# Side-chain substitutions in a minibinder against a bacterial VOC domain protein

The target was a bacterial protein containing a vicinal oxygen chelate (VOC) domain. Its site was a set of strands bearing aromatic and aliphatic side chains, bordered by loops and several aspartates.

Target sequence: MNARIGHLTYNVRAANLPFYTNLLTFLELPTIYADDTMVGVAGKGGESLWFGTDGKDLANDYDGPGVNHLAFATETQGEVDLAVEYLKAQGIHGLFGTPCHRPDFPGEEGETYYQVMFESPDRILFEIVYTGPKS

Starting minibinder, 78 residues: MTEEELEEYTELIEEIMPDYDDPEAARELAEAVIENGITLEQLRAFDQYYKDNDISYSEEMSPSDFIMIFKHVMRRRQ

Backbone model:
Amino acid sequence: MNARIGHLTYNVRAANLPFYTNLLTFLELPTIYADDTMVGVAGKGGESLWFGTDGKDLANDYDGPGVNHLAFATETQGEVDLAVEYLKAQGIHGLFGTPCHRPDFPGEEGETYYQVMFESPDRILFEIVYTGPKS
Amino acid sequence: MTEEELEEYTELIEEIMPDYDDPEAARELAEAVIENGITLEQLRAFDQYYKDNDISYSEEMSPSDFIMIFKHVMRRRQ
């Protein structure tokens, strides 16, 4: 068996679709398709990520069964700092004491796990994270 | 599906998606389109929707991405 993660789809409220489109543009993920009701972007491994607006208008609870969060990995520590600035400009603050370093997650000297976690307007939990040499 | 049918769909895909210029990729998409019961007339209507809305075909689009987008687009046109 040689399966890969193929794609992930989220249902979001139609009024909030611009939040996801703007976030994905900021993250520089290549657009596969976009209109006023759906957006899809490509990952570097051939996987895709989609946000559509055809779902039921129900509250999200990421502490219940289902997806807890999605993480976007960055190439550098500084890109997490740029993401924190982007989120602040949108009036969004980090949750759970982030942005922060978690140097004990990698378990190797000189390495870090540097993250920011935040909620969308639909209360979908995201993370933007760098793992690698601490700079 | 027949070889003639596959060639006809592949040629249309190459016509409407010129940046989808890997012949193996165009043929793979043609197979997915035929297997999903999408007609040549529907493909041309789908392409017209893209043109009318200034939407570009992505080189990152897989056959399964296309089928999902196709169903989405054709539903909106109704």

All structures were predicted and all outcomes came from scoring their interfaces, so nothing here was measured. Each variant was built on the template, the best design up to that point.

## Aspartate in place of Tyr49, glutamine in place of Ile69

This variant ranked far below the starting design. Ile69, on binder helix 4, had rested against target Tyr33 and Trp50, while Tyr49 on helix 3 only grazed the site. The variant could not be placed reliably. A polar amide probably suited those aromatic rings poorly, though the aspartate may also have mattered.

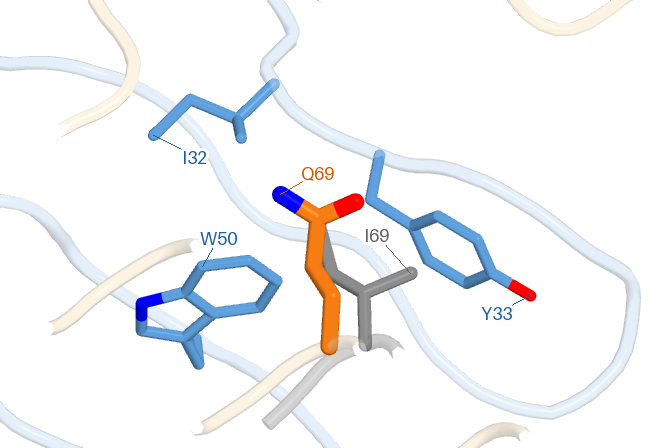
Glutamine (orange) in place of Ile69 (gray), with target Ile32, Tyr33 and Trp50 (blue). Each close-up shows one of several predicted models, with close polar atoms joined by dashes; the text follows the consensus of the predictions, so the two can differ.

## Tyrosine in place of Glu60, lysine in place of Arg75

Predicted affinity increased, and this variant became the template. In the binder's loop, Glu60 had touched target Ala42; tyrosine covered target Pro30 as well. On helix 4, lysine gave up the arginine's salt bridge to target Asp54, while binder Arg76 gained a hydrogen bond to target Thr37. The extra nonpolar contact plausibly outweighed the lost bridge.

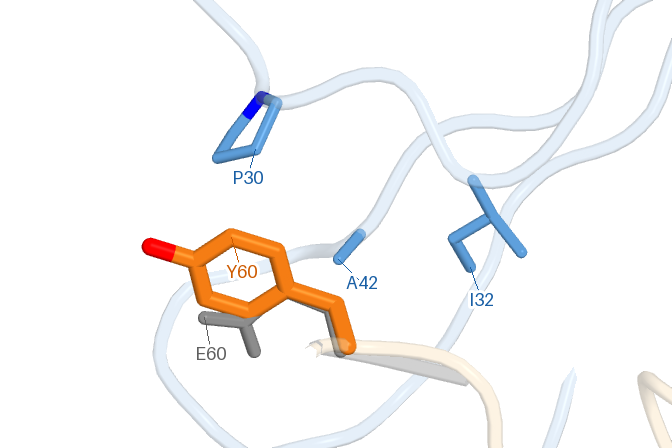
Tyrosine in place of Glu60, with target Pro30, Ile32 and Ala42.

## Tyrosines in place of Asp65 and His72

By the model, this variant was far less likely to bind. On helix 4, Asp65 had lain against target Ile32 and Trp50 and hydrogen-bonded to target Ser48, while His72 had bonded to target Asp35 and Thr37. No dependable binding arrangement emerged, perhaps because the larger rings crowded a closely fitted face.

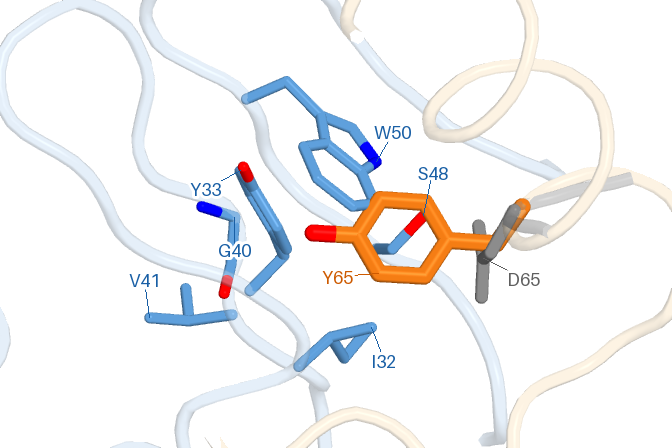
Tyrosine in place of Asp65, overlaid on the template's pose, with target Ile32, Ser48 and Trp50.

## Lysines in place of Ile55 and Arg76

The pair was superior by the score and was carried forward. Loop residue Lys55 kept isoleucine's contact with target Tyr33 and added a hydrogen bond to the backbone of target Ala34, a dual role suited to a hydrocarbon chain ending in an amine. Binder Lys76 preserved the salt bridges to target Asp35 and Asp36, but not the bond to target Thr37. Binder Tyr49 now touched and hydrogen-bonded to target Tyr33, while binder Asp65 lost its bond to target Ser48.

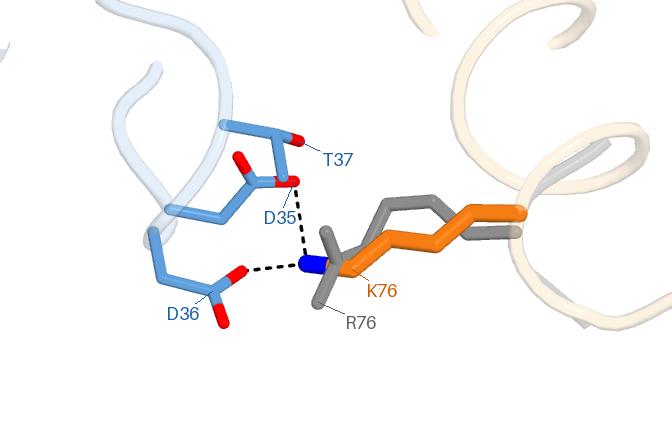
Lysine in place of Arg76, with target Asp35, Asp36 and Thr37.

## Arginine in place of Lys55, tyrosine in place of Asp65

Predicted affinity decreased sharply. Arginine reproduced the lysine's contacts, and tyrosine met target Ile32 and Trp50 while bonding to target Ser48, so the local contacts offered little explanation. Elsewhere, binder Tyr49 left target Tyr33 and binder Met61 left target Ile32, suggesting that the added bulk disturbed the wider fit.

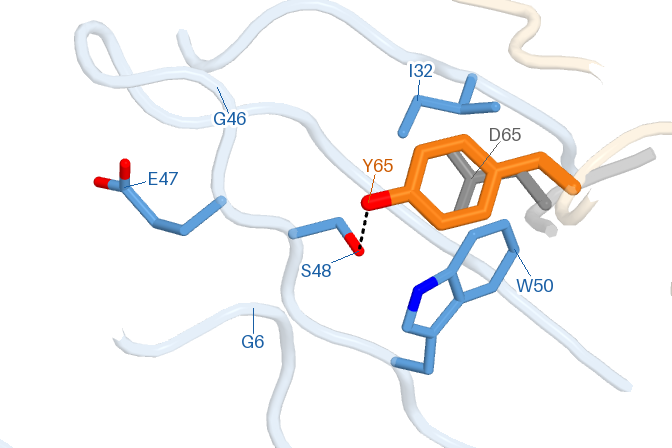
Tyrosine in place of Asp65, with target Ile32, Ser48 and Trp50.

## Leucine in place of Ala26, isoleucine in place of Met68

This variant ranked higher, and both substitutions entered the template. On helix 4, Met68 had engaged target Trp50, whereas the branched isoleucine also reached target His7 and Met38. Binder Asp65 regained its bond to target Ser48, and binder Tyr49 kept only its hydrogen bond to target Tyr33. Position 26, on helix 2, had no consistent target contact either way, making isoleucine the likelier contributor, although it was not tested alone.

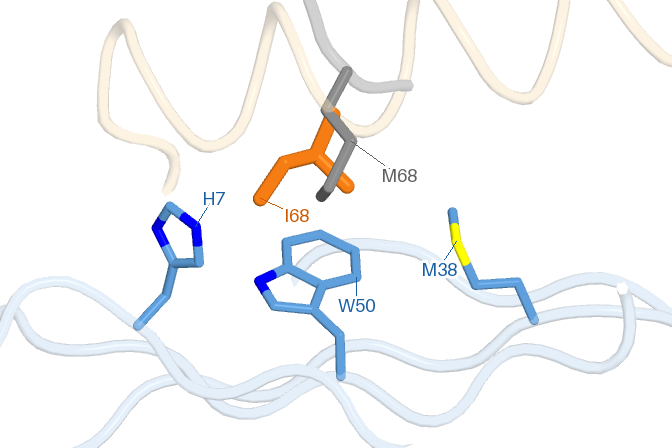
Isoleucine in place of Met68, with target His7, Met38 and Trp50.

## Glutamate in place of Lys55, leucine in place of Lys76

The result was far inferior by the score. Glutamate only brushed target Tyr33 and Ala34, and leucine could not form the salt bridges to target Asp35 and Asp36. Removing positive charges and adding a negative one near this acidic edge probably explained the drop.

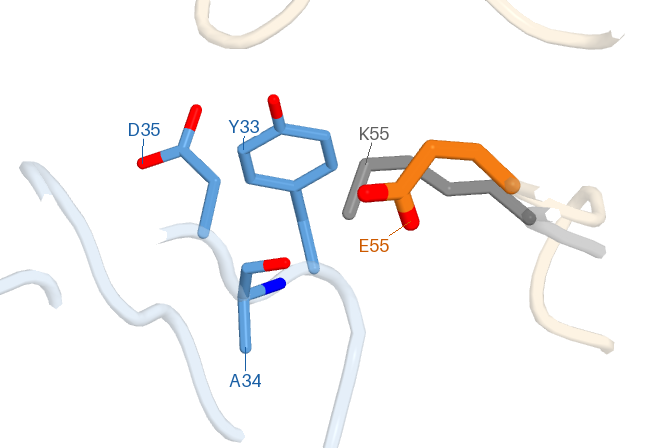
Glutamate in place of Lys55, with target Tyr33, Ala34 and Asp35.

## Glutamate in place of Lys55, tryptophan in place of Tyr60

These substitutions ranked lower than the template. Tryptophan covered target Pro30 and Ala42 as tyrosine had. Glutamate again lost the backbone bond to target Ala34, which a carboxylate cannot donate, and binder Tyr49 lost its bond to target Tyr33. The contacts thus cast more suspicion on position 55.

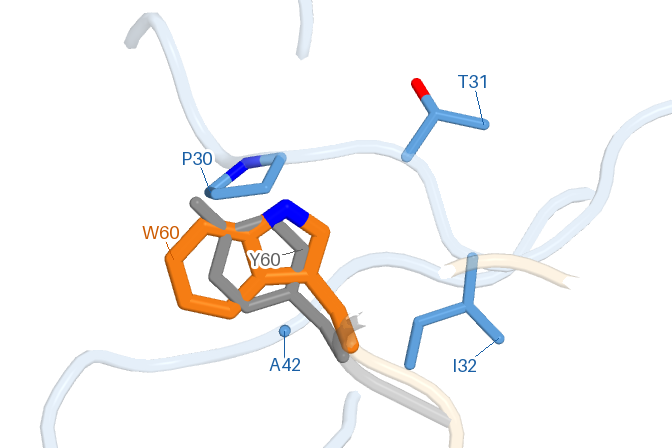
Tryptophan in place of Tyr60, with target Pro30 and Ala42.

## Valine in place of Lys55, tyrosine in place of Val73

The model made binding much less likely. Val55 still met target Tyr33 but offered no donor for the target backbone. On helix 4, Val73 had sat against the same ring, whereas tyrosine found no lasting contact, perhaps being too large for the space. A salt bridge from binder Lys75 to target Asp54, present in the template by then, also disappeared.

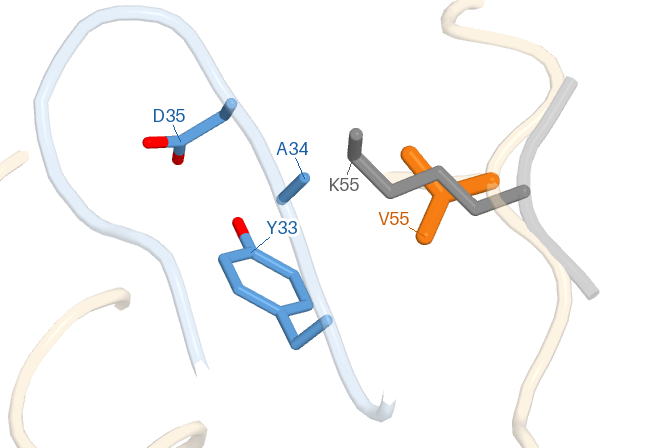
Valine in place of Lys55, with target Tyr33, Ala34 and Asp35.

## Threonine in place of Tyr50, glutamine in place of Ser58

A large decrease in predicted affinity followed. Tyr50 on helix 3 had leaned on target Tyr33, apparently beyond threonine's reach. In the binder's loop, Ser58's hydrogen bond to the backbone of target Thr31 gave way to a bond between the main chains of Gln58 and target Ile32. Either change could have been costly.

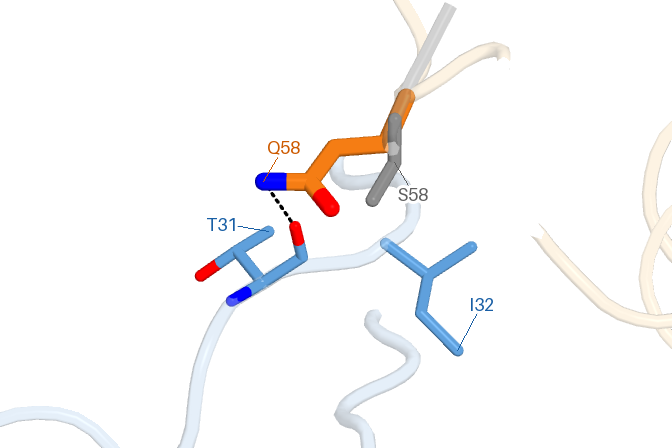
Glutamine in place of Ser58, with target Thr31 and Ile32.

## Leucine in place of Tyr60, methionine in place of Ile68

The ranking was essentially unchanged, and the template was retained. Leucine still covered target Pro30 and Ala42, so that patch seemed not to require an aromatic ring. Methionine kept target His7 and Trp50 but lost target Met38. The hydrogen bonds from binder Tyr49 and Ser58 vanished too, suggesting that neither was essential.

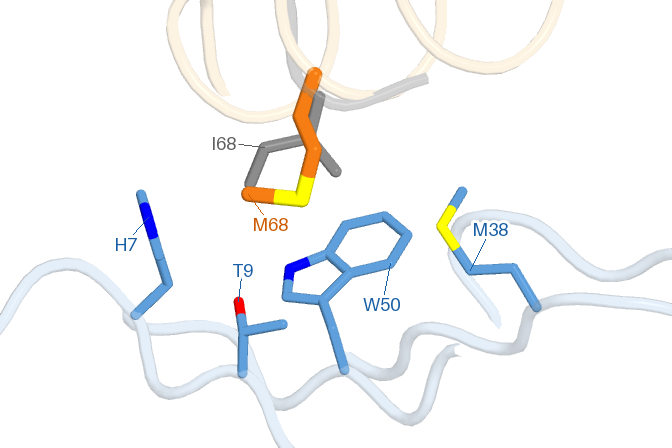
Methionine in place of Ile68, with target His7, Met38 and Trp50.

## Methionine in place of Ile68, tyrosine in place of Ile69

This combination ranked far lower, and its position on the target was uncertain. Since methionine had been tolerated in the preceding variant, tyrosine was the likelier cause. Its ring may not have fitted where binder Ile69 met target Tyr33 and Trp50.

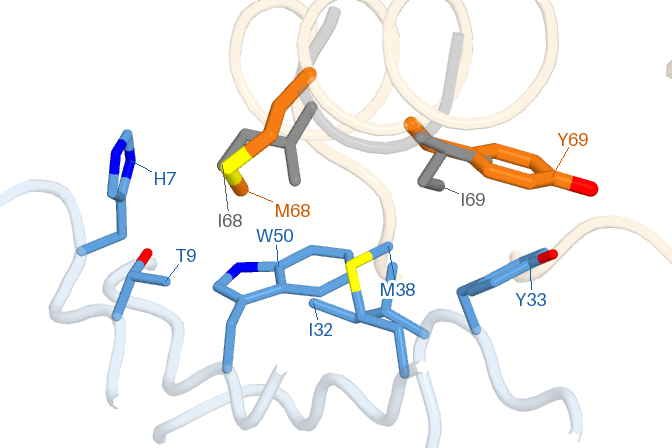
Methionine and tyrosine in place of Ile68 and Ile69, with target His7, Tyr33, Met38 and Trp50.

## Arginine in place of Tyr50, leucine in place of Lys55

Predicted affinity fell steeply. Arginine did not take over tyrosine's contact with target Tyr33, and leucine touched that ring without bonding to target Ala34. As with valine, a purely nonpolar side chain at position 55 did only part of lysine's job, though its cost could not be separated from the arginine's.

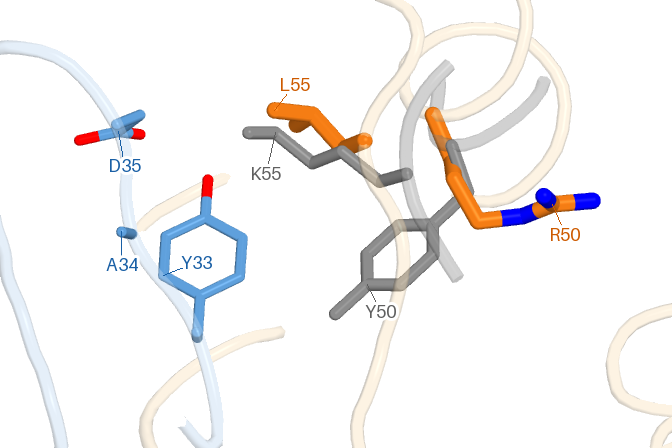
Arginine and leucine in place of Tyr50 and Lys55, with target Tyr33, Ala34 and Asp35.

## Isoleucines in place of Tyr50 and Tyr60

By the score, this variant was inferior. Binder Ile50 scarcely reached target Tyr33, binder Ile60 traded target Pro30 and Ala42 for target Ile32, and binder Lys55 lost its contacts. Binder Tyr57 newly met target Tyr33, hinting at a loop rearrangement that compensated only partly.

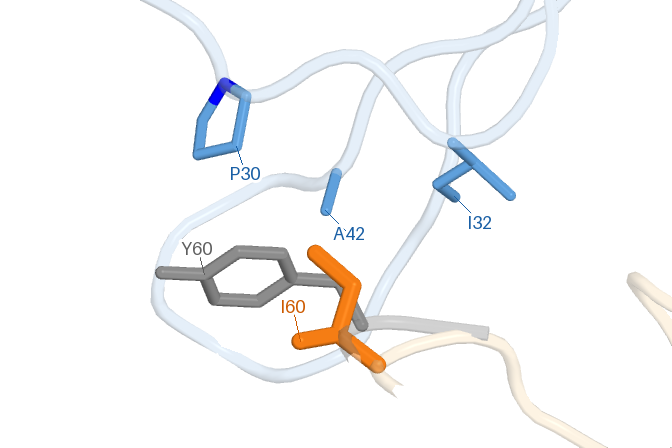
Isoleucine in place of Tyr60, with target Pro30, Ile32 and Ala42.

## Phenylalanine in place of Tyr49, glutamine in place of His72

Binding became less likely, by the model. Phenylalanine lacked the hydroxyl that had bonded to target Tyr33. Glutamine retained target Thr37 and Met38 and bonded to target Asp54, but lost target Tyr33 and Asp35. Histidine's flat, polar ring may have combined packing and hydrogen bonding better.

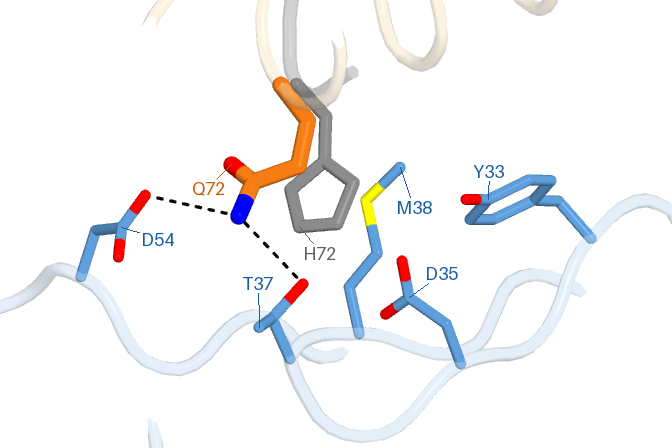
Glutamine in place of His72, with target Tyr33, Asp35, Thr37, Met38 and Asp54.

## Leucine in place of Ser64, methionine in place of Asp65

The variant ranked far beneath the template. Position 64, on helix 4, only skimmed target His7 with either side chain. Methionine kept contact with target Ile32 and Trp50 but lost the bond to target Ser48, and binder Ile68 parted from target His7. An earlier template had managed without that bond, so added bulk may have mattered more.

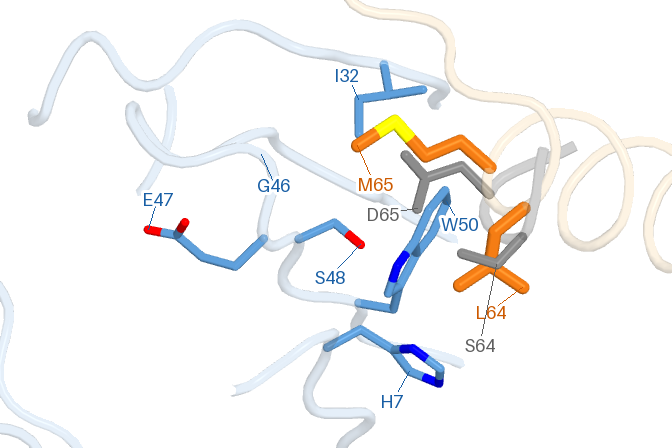
Leucine and methionine in place of Ser64 and Asp65, with target His7, Ile32, Ser48 and Trp50.

## The final design and what the target wanted

The best design carried Leu26, Lys55, Tyr60, Ile68, Lys75 and Lys76. It ranked far above the start, with a confidently predicted interface.

Final sequence: MTEEELEEYTELIEEIMPDYDDPEALRELAEAVIENGITLEQLRAFDQYYKDNDKSYSEYMSPSDFIIIFKHVMKKRQ

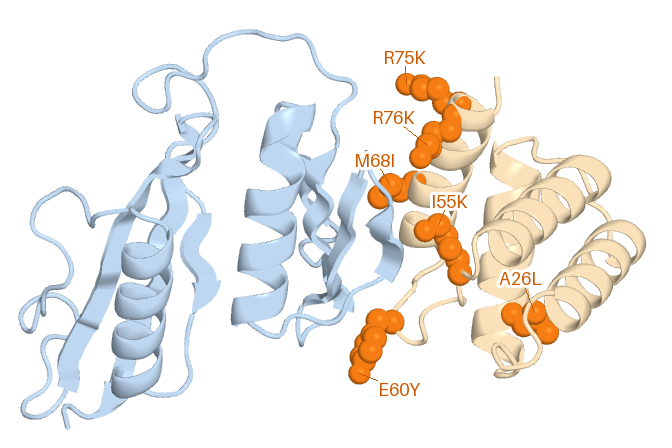
The final complex, with the target pale blue, the binder pale orange and side chains differing from the start as orange spheres.

The predictions favored surrounding target Tyr33 and Trp50, using an aromatic ring at binder position 50 and compact aliphatic side chains at 69 and 73. Binder positions 60 and 68 accepted tyrosine with isoleucine, or leucine with methionine, while binder Ser58 and Met61 covered target Ile32.

Among the binder's polar residues, they favored lysine at 55 to reach the target backbone, a small aspartate at 65, histidine at 72, and positive charges at 75 and 76 facing the target's aspartates. Although substitutions were always paired, the predictions argued against glutamate or purely nonpolar residues at 55, losing the ring at 50 or the charge at 76, bulk at 65, 69 or 73, and a polar side chain at 69.